# Mutating an antibody Fv against a DUF551 protein

The target was a DUF551 domain-containing protein from Alphaproteobacteria.

Target sequence (residues cited without a prefix): MGWNFNMDEAPRGHTEIRQRTVKNGAVAEYEHHVPARIIAAGNDGVVTVSRWLPKEGRWNMYSKDTPPMAWQPWPDHPEKTND

Starting Fv (heavy chain H: and light chain L:, each numbered sequentially): VH: EVQLQQSGAELVRPGALVKLSCKASGFTFTDYIMHWVKQRPEQGLEWIGWIMPYNGIAIYDPRFRGKASITADTSSNTAYLQLSSLTSEDAAVYYCATSTLSTPGLIEYWGQGTTLTVSA VL: DIQMTQSPSSLFASLGGKVTITCKASQDLESEVAWFQHKPGKGPRLLIHYASKLEPGIPSRFSGSGSGRDYSFSISNLEPEDIATYYCLQYLNHATFGGGTKLEIK

Predicted complex (target, then binder):
């Protein structure tokens, strides 16, 4: 696996519609933001775990002015498959 | 049964290099993260870093960059901690430990520890 | 990197009493905080994860709370077996231990 130097291609998470049972037994839908974890490298060569913070417009552990230089995808969960 | 068997105690001289090992069993090695943690006598636990055996990528606490090197051998289900330029400050008990990929920093299982002594 | 400030560094308490230990983080941890008990000659023992969730087999006299940057851990009805050093751990990105709290019981 190699480093991807295009941070615009890094996954930023997505929104899912989920369901929960409310007090009267009815089913309600709600939005849930699912972050996407990445492996990030900074300009100093330091590697961290990161994820996109949409409200702040930045990658966690990095400032808005100094985003990661490169990224790699987080390994898939063992039970994750194409459903 | 998760099991982590660490290598035996080491006695080394200042300036030397040492490599500690941690053999894992009872789980799929590439589905877990291997951590190293330092514990000095009468002092606290210090996270050194981890390695993801799946891709070989290691992440370190800033205080251990340049001191520690963490590697893994997926053919033997073994993680390694290499410490360079040893000083008395490196004398400690070193633990290997594991976490799952879903909660990568939540350390769940610990090895028995390896005592490192540095003698002048 | 994320800094964890744990206080106090040591405690003296009476049997049957209650103690509270705090950890402050340099950023919001989203409750990804764990608490460990460490006794000499043994590996650390995970007590609590996700700020307040007890691990299986851990007595309910151990508790945790907090959110954001501020987290607390308490032991009530102190017993002699509780003599240990306790640590918080942040696991939001990778891992960072607090400085530890050595508990002595008189």
């Amino acid at each position: 696996m190699g480093w991807n130097f295009n941070m615009d291609e890094a996954p930023r998470g997505h929104t899912e519609i989920r369901q929960r049972t409310v007090k009267n037994g009815a089913v309600a839908e709600y939005e849930h933001h699912v972050p996407a974890r990445i492996i990030a490298a900074g300009n100093d060569g330091v590697v961290t775990v990161s994820r996109w913070l949409p409200k702040e417009g930045r990658w966690n552990m990095y400032s808005k002015d100094t985003p990661p230089m490169a990224w790699q995808p987080w390994p898939d969960h063992p039970e994750k498959t194409n459903d | 049964e998760v099991q982590l068997q660490q290598s035996g105690a080491e006695l080394v001289r200042p300036g030397a290099l040492v490599k500690l090992s941690c053999k894992a069993s009872g789980f799929t090695f590439t589905d877990y993260i291997m951590h190293w943690v330092k514990q000095r006598p009468e002092q606290g636990l210090e996270w050194i870093g981890w390695i993801m055996p799946y891709n070989g990528i290691a992440i370190y606490d800033p205080r251990f960059r340049g001191k520690a090197s963490i590697t893994a051998d997926t053919s033997s289900n073994t993680a390694y901690l290499q410490l360079s330029s040893l000083t008395s400050e490196d004398a400690a008990v070193y633990y290997c430990a594991t976490s799952t990929l879903s909660t990568p920093g939540l350390i769940e299982y610990w090895g028995q520890g390896t005592t490192l002594t540095v003698s002048a | 990197d994320i800094q964890m400030t744990q206080s106090p560094s040591s405690l003296f308490a009476s049997l049957g009493g209650k103690v509270t230990i705090t950890c402050k983080a340099s950023q919001d941890l989203e409750s990804e905080v764990a608490w460990f008990q460490h006794k000499p000659g043994k590996g650390p023992r995970l007590l609590i994860h996700y700020a307040s969730k007890l691990e299986p087999g851990i007595p309910s006299r151990f508790s945790g709370s907090g959110s954001g940057r501020d987290y607390s851990f308490s032991i009530s009805n102190l017993e002699p077996e509780d003599i240990a050093t306790y640590y918080c751990l942040q696991y939001l990105n990778h891992a960072t231990f607090g400085g530890g709290t050595k508990l002595e019981i008189k």

All structures and binding outcomes here were predicted by computation, and none was measured.

## H:P104W

Comparing H:P104W with the reference, meaning the best design so far, gave the predicted binding advantage to the reference. The proline in CDR-H3 had rested against target R37 and W74. With tryptophan, the Fv could not be placed reliably on the target, suggesting that the indole was too large for this site.

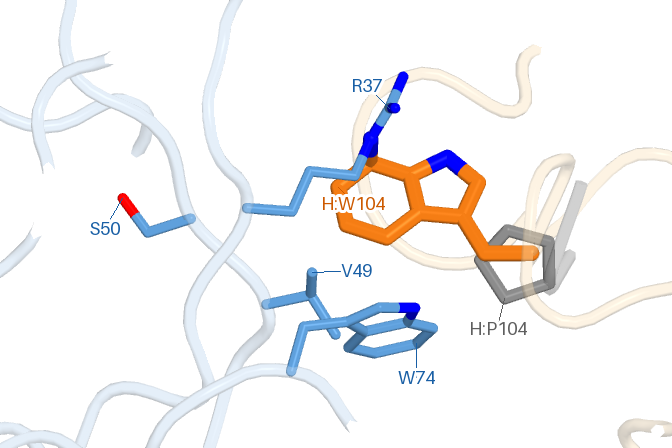
H:P104W is shown with the old side chain in gray, the new one in orange, and target R37, V49, S50 and W74 in blue. Dashes in these pictures mark polar contacts in a single prediction; the discussion ignores those that don't recur across predictions.

## H:I59Y

Placed in the reference, H:I59Y shifted predicted binding unfavorably. The isoleucine in CDR-H2 had lain against V47 and T48 on a target strand, whereas the tyrosine design had no dependable binding geometry. A compact, branched side chain may have fitted that surface better than a long, flat one.

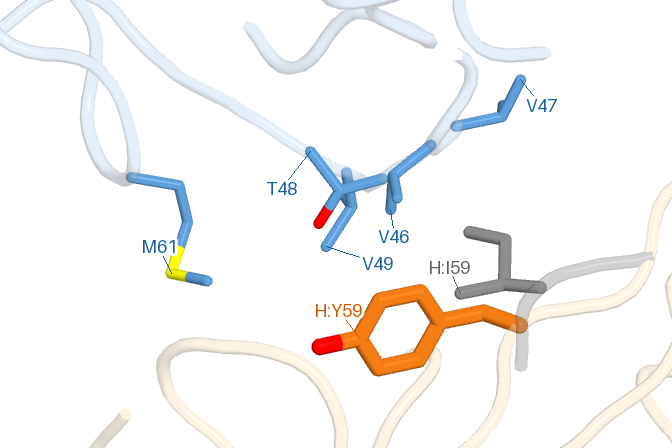
H:I59Y is shown with target V46, V47, T48, V49 and M61.

## H:L101A

After H:L101A, the reference remained the better predicted binder. This CDR-H3 leucine had contacted target W74 and P75 and formed backbone hydrogen bonds with R37 and W74. The alanine design yielded no trustworthy complex. Because alanine retains the same backbone groups, the missing hydrophobic bulk was the likelier cause.

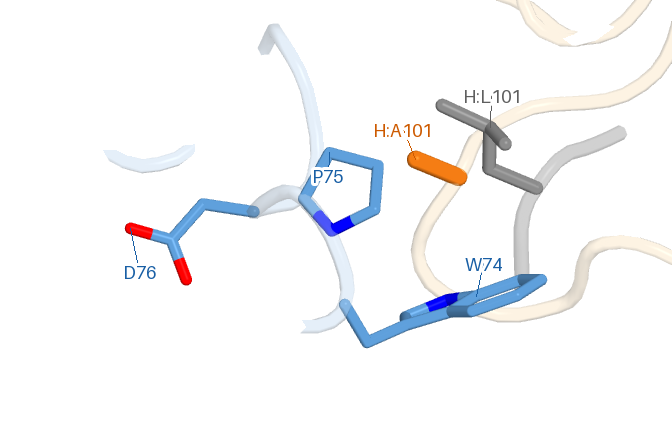
H:L101A appears beside target W74, P75 and D76.

## H:I59F

Given H:I59F, the Fv was expected to bind the target worse. Isoleucine's contacts with target V47 and T48 again gave way to an uncertain arrangement. Phenylalanine lacks tyrosine's hydroxyl, so the shared result pointed to the ring as the problem.

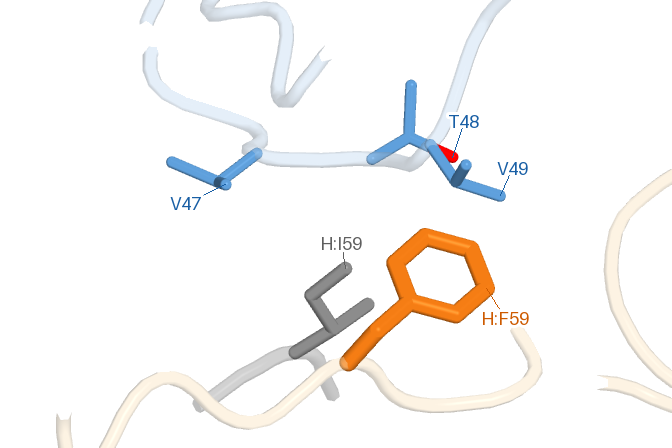
H:I59F appears beside target V47, T48 and V49.

## H:I57G

With H:I57G made, the Fv was predicted to bind worse. The CDR-H2 isoleucine had leaned on target I39, and the glycine design found no convincing placement. Glycine removes the side chain and frees the backbone, and either effect could have unsettled the loop.

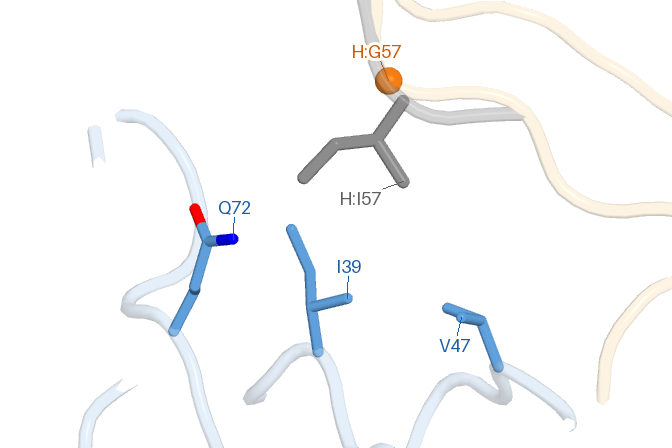
The H:I57G design is laid onto the earlier design's pose, with target I39, V47 and Q72.

## H:W50Y

Modelled binding after H:W50Y was worse than that of the reference. The CDR-H2 tryptophan had spanned target V49 and W74, but the tyrosine's contacts could not be assigned reliably. An aromatic ring alone was apparently insufficient, perhaps because the site needed the indole's broader face.

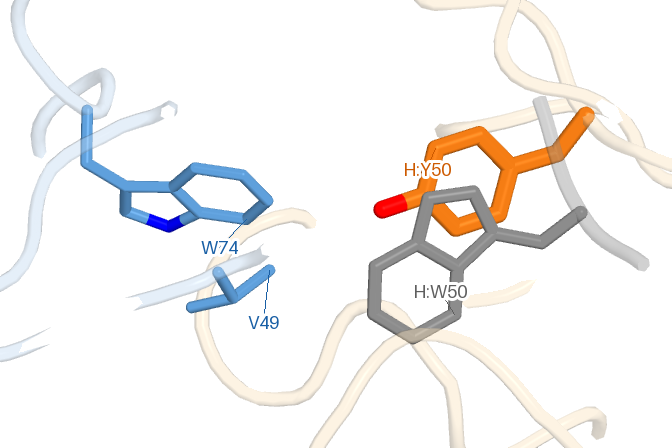
H:W50Y is shown with target V49 and W74.

## L:E30D

L:E30D tied with the reference in predicted binding and was not kept. The CDR-L1 glutamate had formed a salt bridge with target R51, whereas aspartate, a methylene shorter, made no lasting contact. Elsewhere, L:L92 gained a backbone hydrogen bond to R51, and L:Q27 lost its hydrogen bond to N60. The new interaction with R51 may have offset the losses.

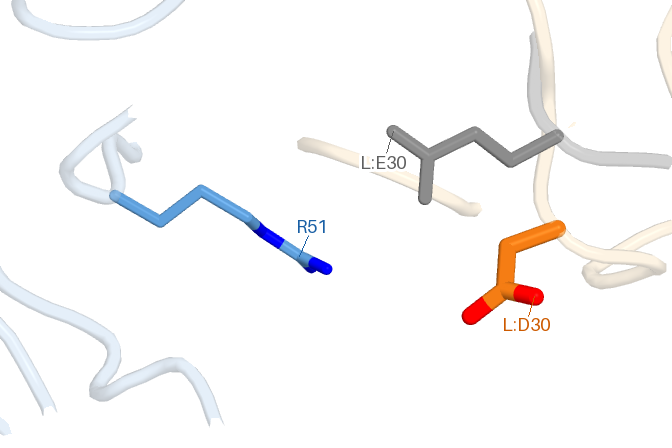
L:E30D is shown with target R51.

## H:I33A

Introducing H:I33A moved computed binding in an unfavorable direction. This CDR-H1 isoleucine had been among the nonpolar residues surrounding target W74. The alanine design had no well-defined bound position, plausibly because a methyl group left a gap beside the target's ring.

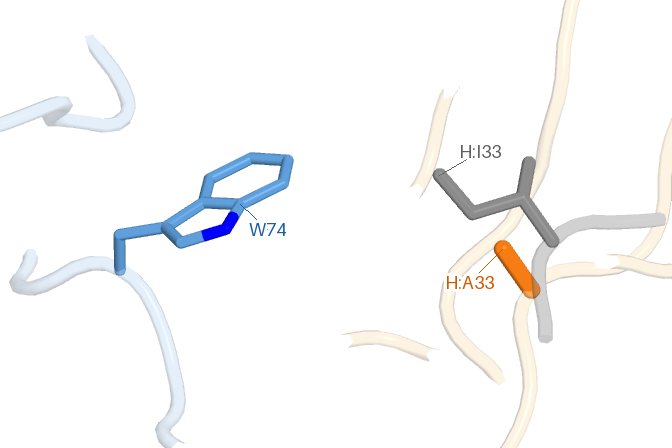
H:I33A appears beside target W74.

## H:I59W

H:I59W left the reference as the better binder in the prediction. Where isoleucine had met target V47 and T48, tryptophan gave no credible complex. Tyrosine, phenylalanine and tryptophan had now all fared worse here, strengthening the inference that rings suited this strand surface poorly.

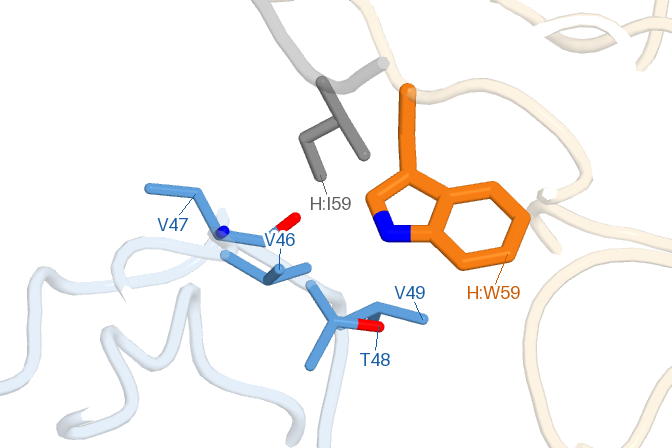
H:I59W is shown with target V46, V47, T48 and V49.

## H:S102G

With H:S102G, the Fv was expected to bind no differently, and the starting design remained the reference. The CDR-H3 serine had made a backbone hydrogen bond to target R37, which glycine only grazed. H:L101 also lost its packing against W74, as did H:P104 against R37. A new salt bridge from L:E32 to R37 may have compensated.

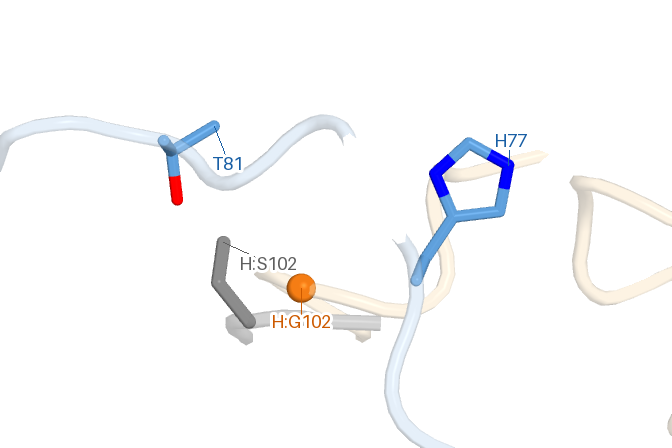
H:S102G is shown with target H77 and T81.

## H:D31G

Once H:D31G was made, the Fv was predicted to bind better, and this design became the reference. The CDR-H1 aspartate had rested on target P78, while glycine merely brushed H77 and P78.

The larger changes were in the light chain. L:H94 settled against target T48 and V49 and formed a hydrogen bond to the V49 backbone, while L:I2 left M61 and L:Q27 lost its bond to N60. Removing the aspartate may have let the whole Fv sit differently, bringing CDR-L3 onto the strand.

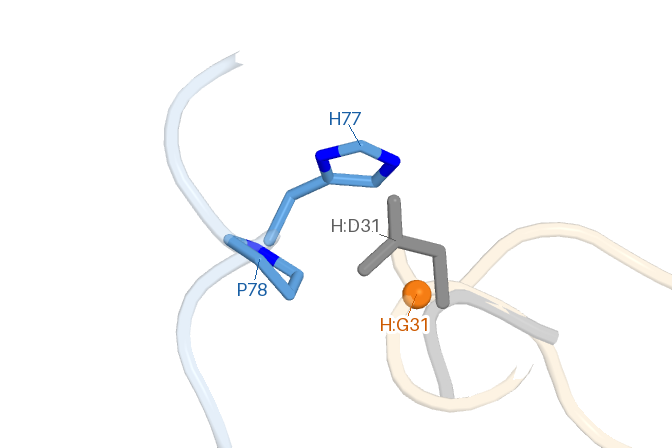
H:D31G appears beside target H77 and P78.

## H:Y32L

Predicted binding after H:Y32L fell below that of the new reference. Neither residue at this CDR-H1 position touched the target consistently. H:F27 gained contact with target H77 and L:Q27 regained its bond to N60, but L:H94 lost its hold on T48 and V49. The tyrosine may therefore have acted indirectly, by supporting the loop's shape.

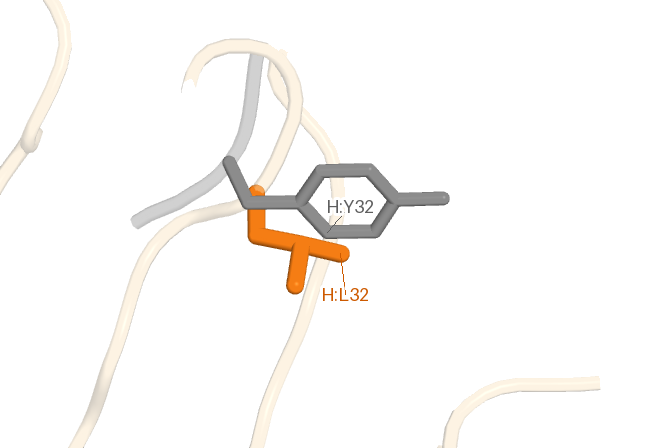
H:Y32L is shown with no target residue close enough to be drawn.

## L:V33L

Between L:V33L and the reference, predicted binding favored the reference. Like the valine it replaced in CDR-L1, leucine made no persistent target contact. Target R51 gained a salt bridge from L:E32 and a backbone hydrogen bond from L:L92, yet L:H94 again came away from T48 and V49. The larger side chain probably displaced neighboring loops, trading strand contacts for less useful polar ones.

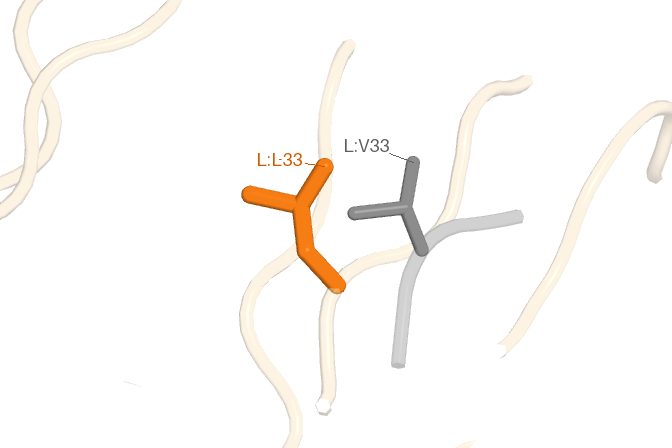
L:V33L is shown without target residues, none being near enough to draw.

## H:W50L

Placing H:W50L in the reference caused a large unfavorable shift in predicted binding. The tryptophan had contacted target V49 in this reference, and the leucine design could not be positioned with confidence. Together with H:W50Y, this suggested that neither a smaller ring nor an aliphatic group could fill the indole's space.

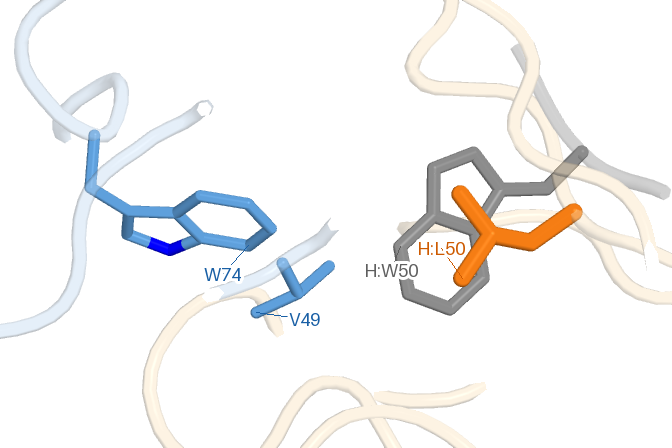
H:W50L appears beside target V49 and W74.

## H:N55D

After H:N55D, the reference was by far the better predicted binder. The CDR-H2 asparagine had touched target M1, while aspartate gave no reliable complex. These side chains are nearly the same size, so the penalty more likely came from partly burying a charge or losing an amide that supported the loop. The M1 contact alone did not explain so large an effect.

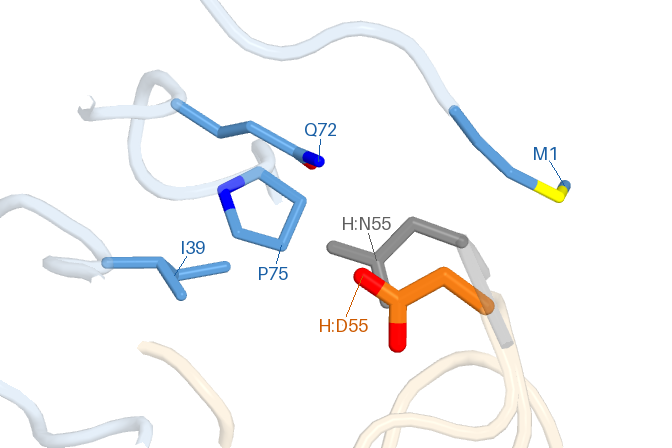
H:N55D is shown with target M1, I39, Q72 and P75.

## H:I33L

Given H:I33L, the Fv was expected to bind better, and the mutation joined H:D31G in the reference. Leucine lay against target W74 as isoleucine had, and L:N93 gained a hydrogen bond to N60. Considered alongside the earlier loss with alanine, this suggested that the position needed hydrophobic bulk, and that branching farther from the backbone improved the fit.

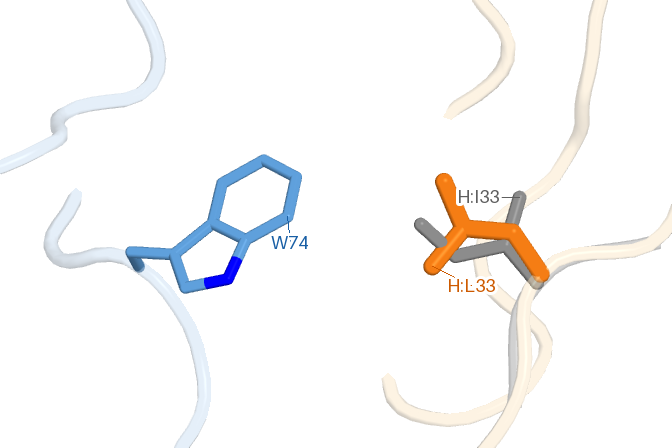
H:I33L is shown with target W74.

## H:Y54I

With H:Y54I made, the Fv was modelled to bind better, and the design became the reference. The CDR-H2 tyrosine had contacted target P75, whereas isoleucine reached both P75 and P78. The bond from L:N93 to N60 disappeared. Proline rings offer nonpolar surfaces, and a closer aliphatic fit against them plausibly outweighed that loss.

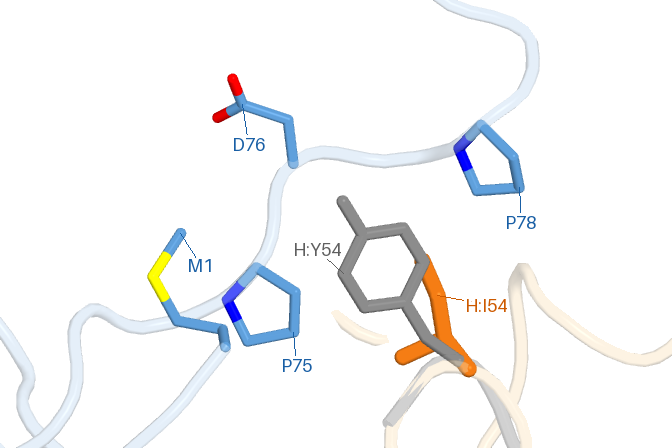
H:Y54I appears beside target M1, P75, D76 and P78.

## H:P104L

Computed binding after H:P104L was worse than that of the reference, so proline stayed. Leucine preserved the contacts with target R37 and W74, but its surroundings rearranged. H:L101 shifted its packing from W74 to P75, H:W50 picked up W74, and L:Q27 bonded to N60. L:H94 lost its T48 contact and its bond to the V49 backbone. Since tryptophan had also fared worse, proline's compactness or rigidity probably helped position CDR-H3.

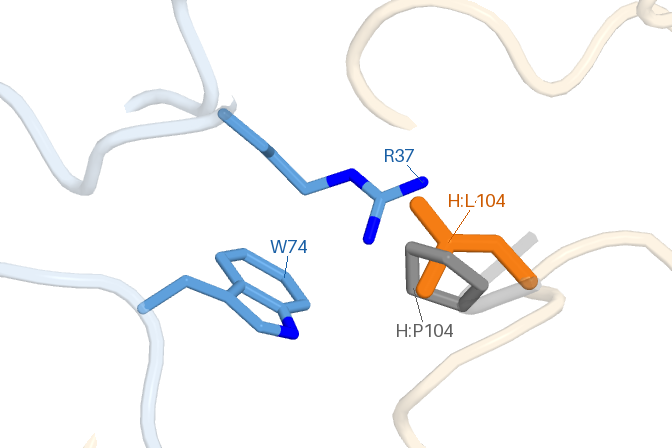
H:P104L is shown with target R37 and W74.

## The final design: H:D31G, H:I33L and H:Y54I

The best design carried H:D31G, H:I33L and H:Y54I. It was predicted to bind far better than the starting Fv, although confidence in its modelled interface was only moderate.

Final sequence: VH: EVQLQQSGAELVRPGALVKLSCKASGFTFTGYLMHWVKQRPEQGLEWIGWIMPINGIAIYDPRFRGKASITADTSSNTAYLQLSSLTSEDAAVYYCATSTLSTPGLIEYWGQGTTLTVSA VL: DIQMTQSPSSLFASLGGKVTITCKASQDLESEVAWFQHKPGKGPRLLIHYASKLEPGIPSRFSGSGSGRDYSFSISNLEPEDIATYYCLQYLNHATFGGGTKLEIK

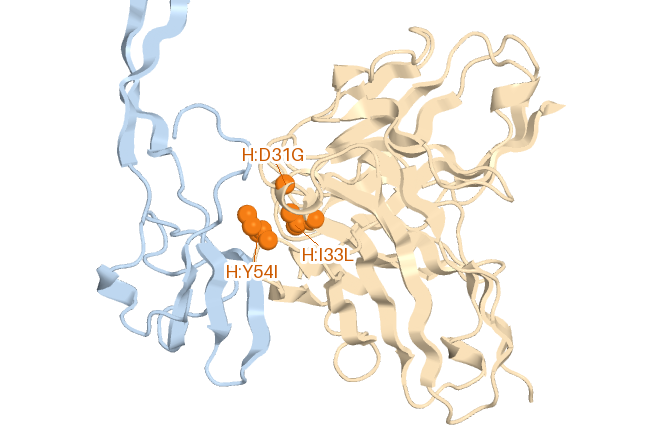
The final complex is shown with the target in pale blue, the Fv in pale orange, and the side chains that differ from the start as orange spheres.

The predictions favored a largely nonpolar heavy-chain surface fitted around target W74 and its neighboring prolines. H:M52, H:L101 and H:P104 met W74 in the final complex, and H:I54 covered P75 and P78. Leucine was the best residue tried at H:33, although its W74 contact was not evident in the final model. Backbone hydrogen bonds joined H:L101 to W74 and H:S102 to R37, while H:T28, never mutated, bonded to E79.

Along the target strands, the predictions favored the broad ring of H:W50 on V49 and the branched aliphatic side chains of H:I57 on I39 and H:I59 on V47 and T48. Glycine at H:31 accompanied the engagement of L:H94 with T48 and V49, and designs that weakened this engagement fared worse. The salt bridge from L:E30 to R51 seemed replaceable, and hydrogen bonds to N60 did not consistently track improvement.

The changes to avoid, by these predictions, were aromatic rings at H:59, larger replacements for H:P104, a negative charge at H:55, and smaller side chains at H:33, H:50, H:57 or H:101. Leucine was also disfavored in place of H:Y32 or L:V33, which appeared to support the interface without steadily touching the target.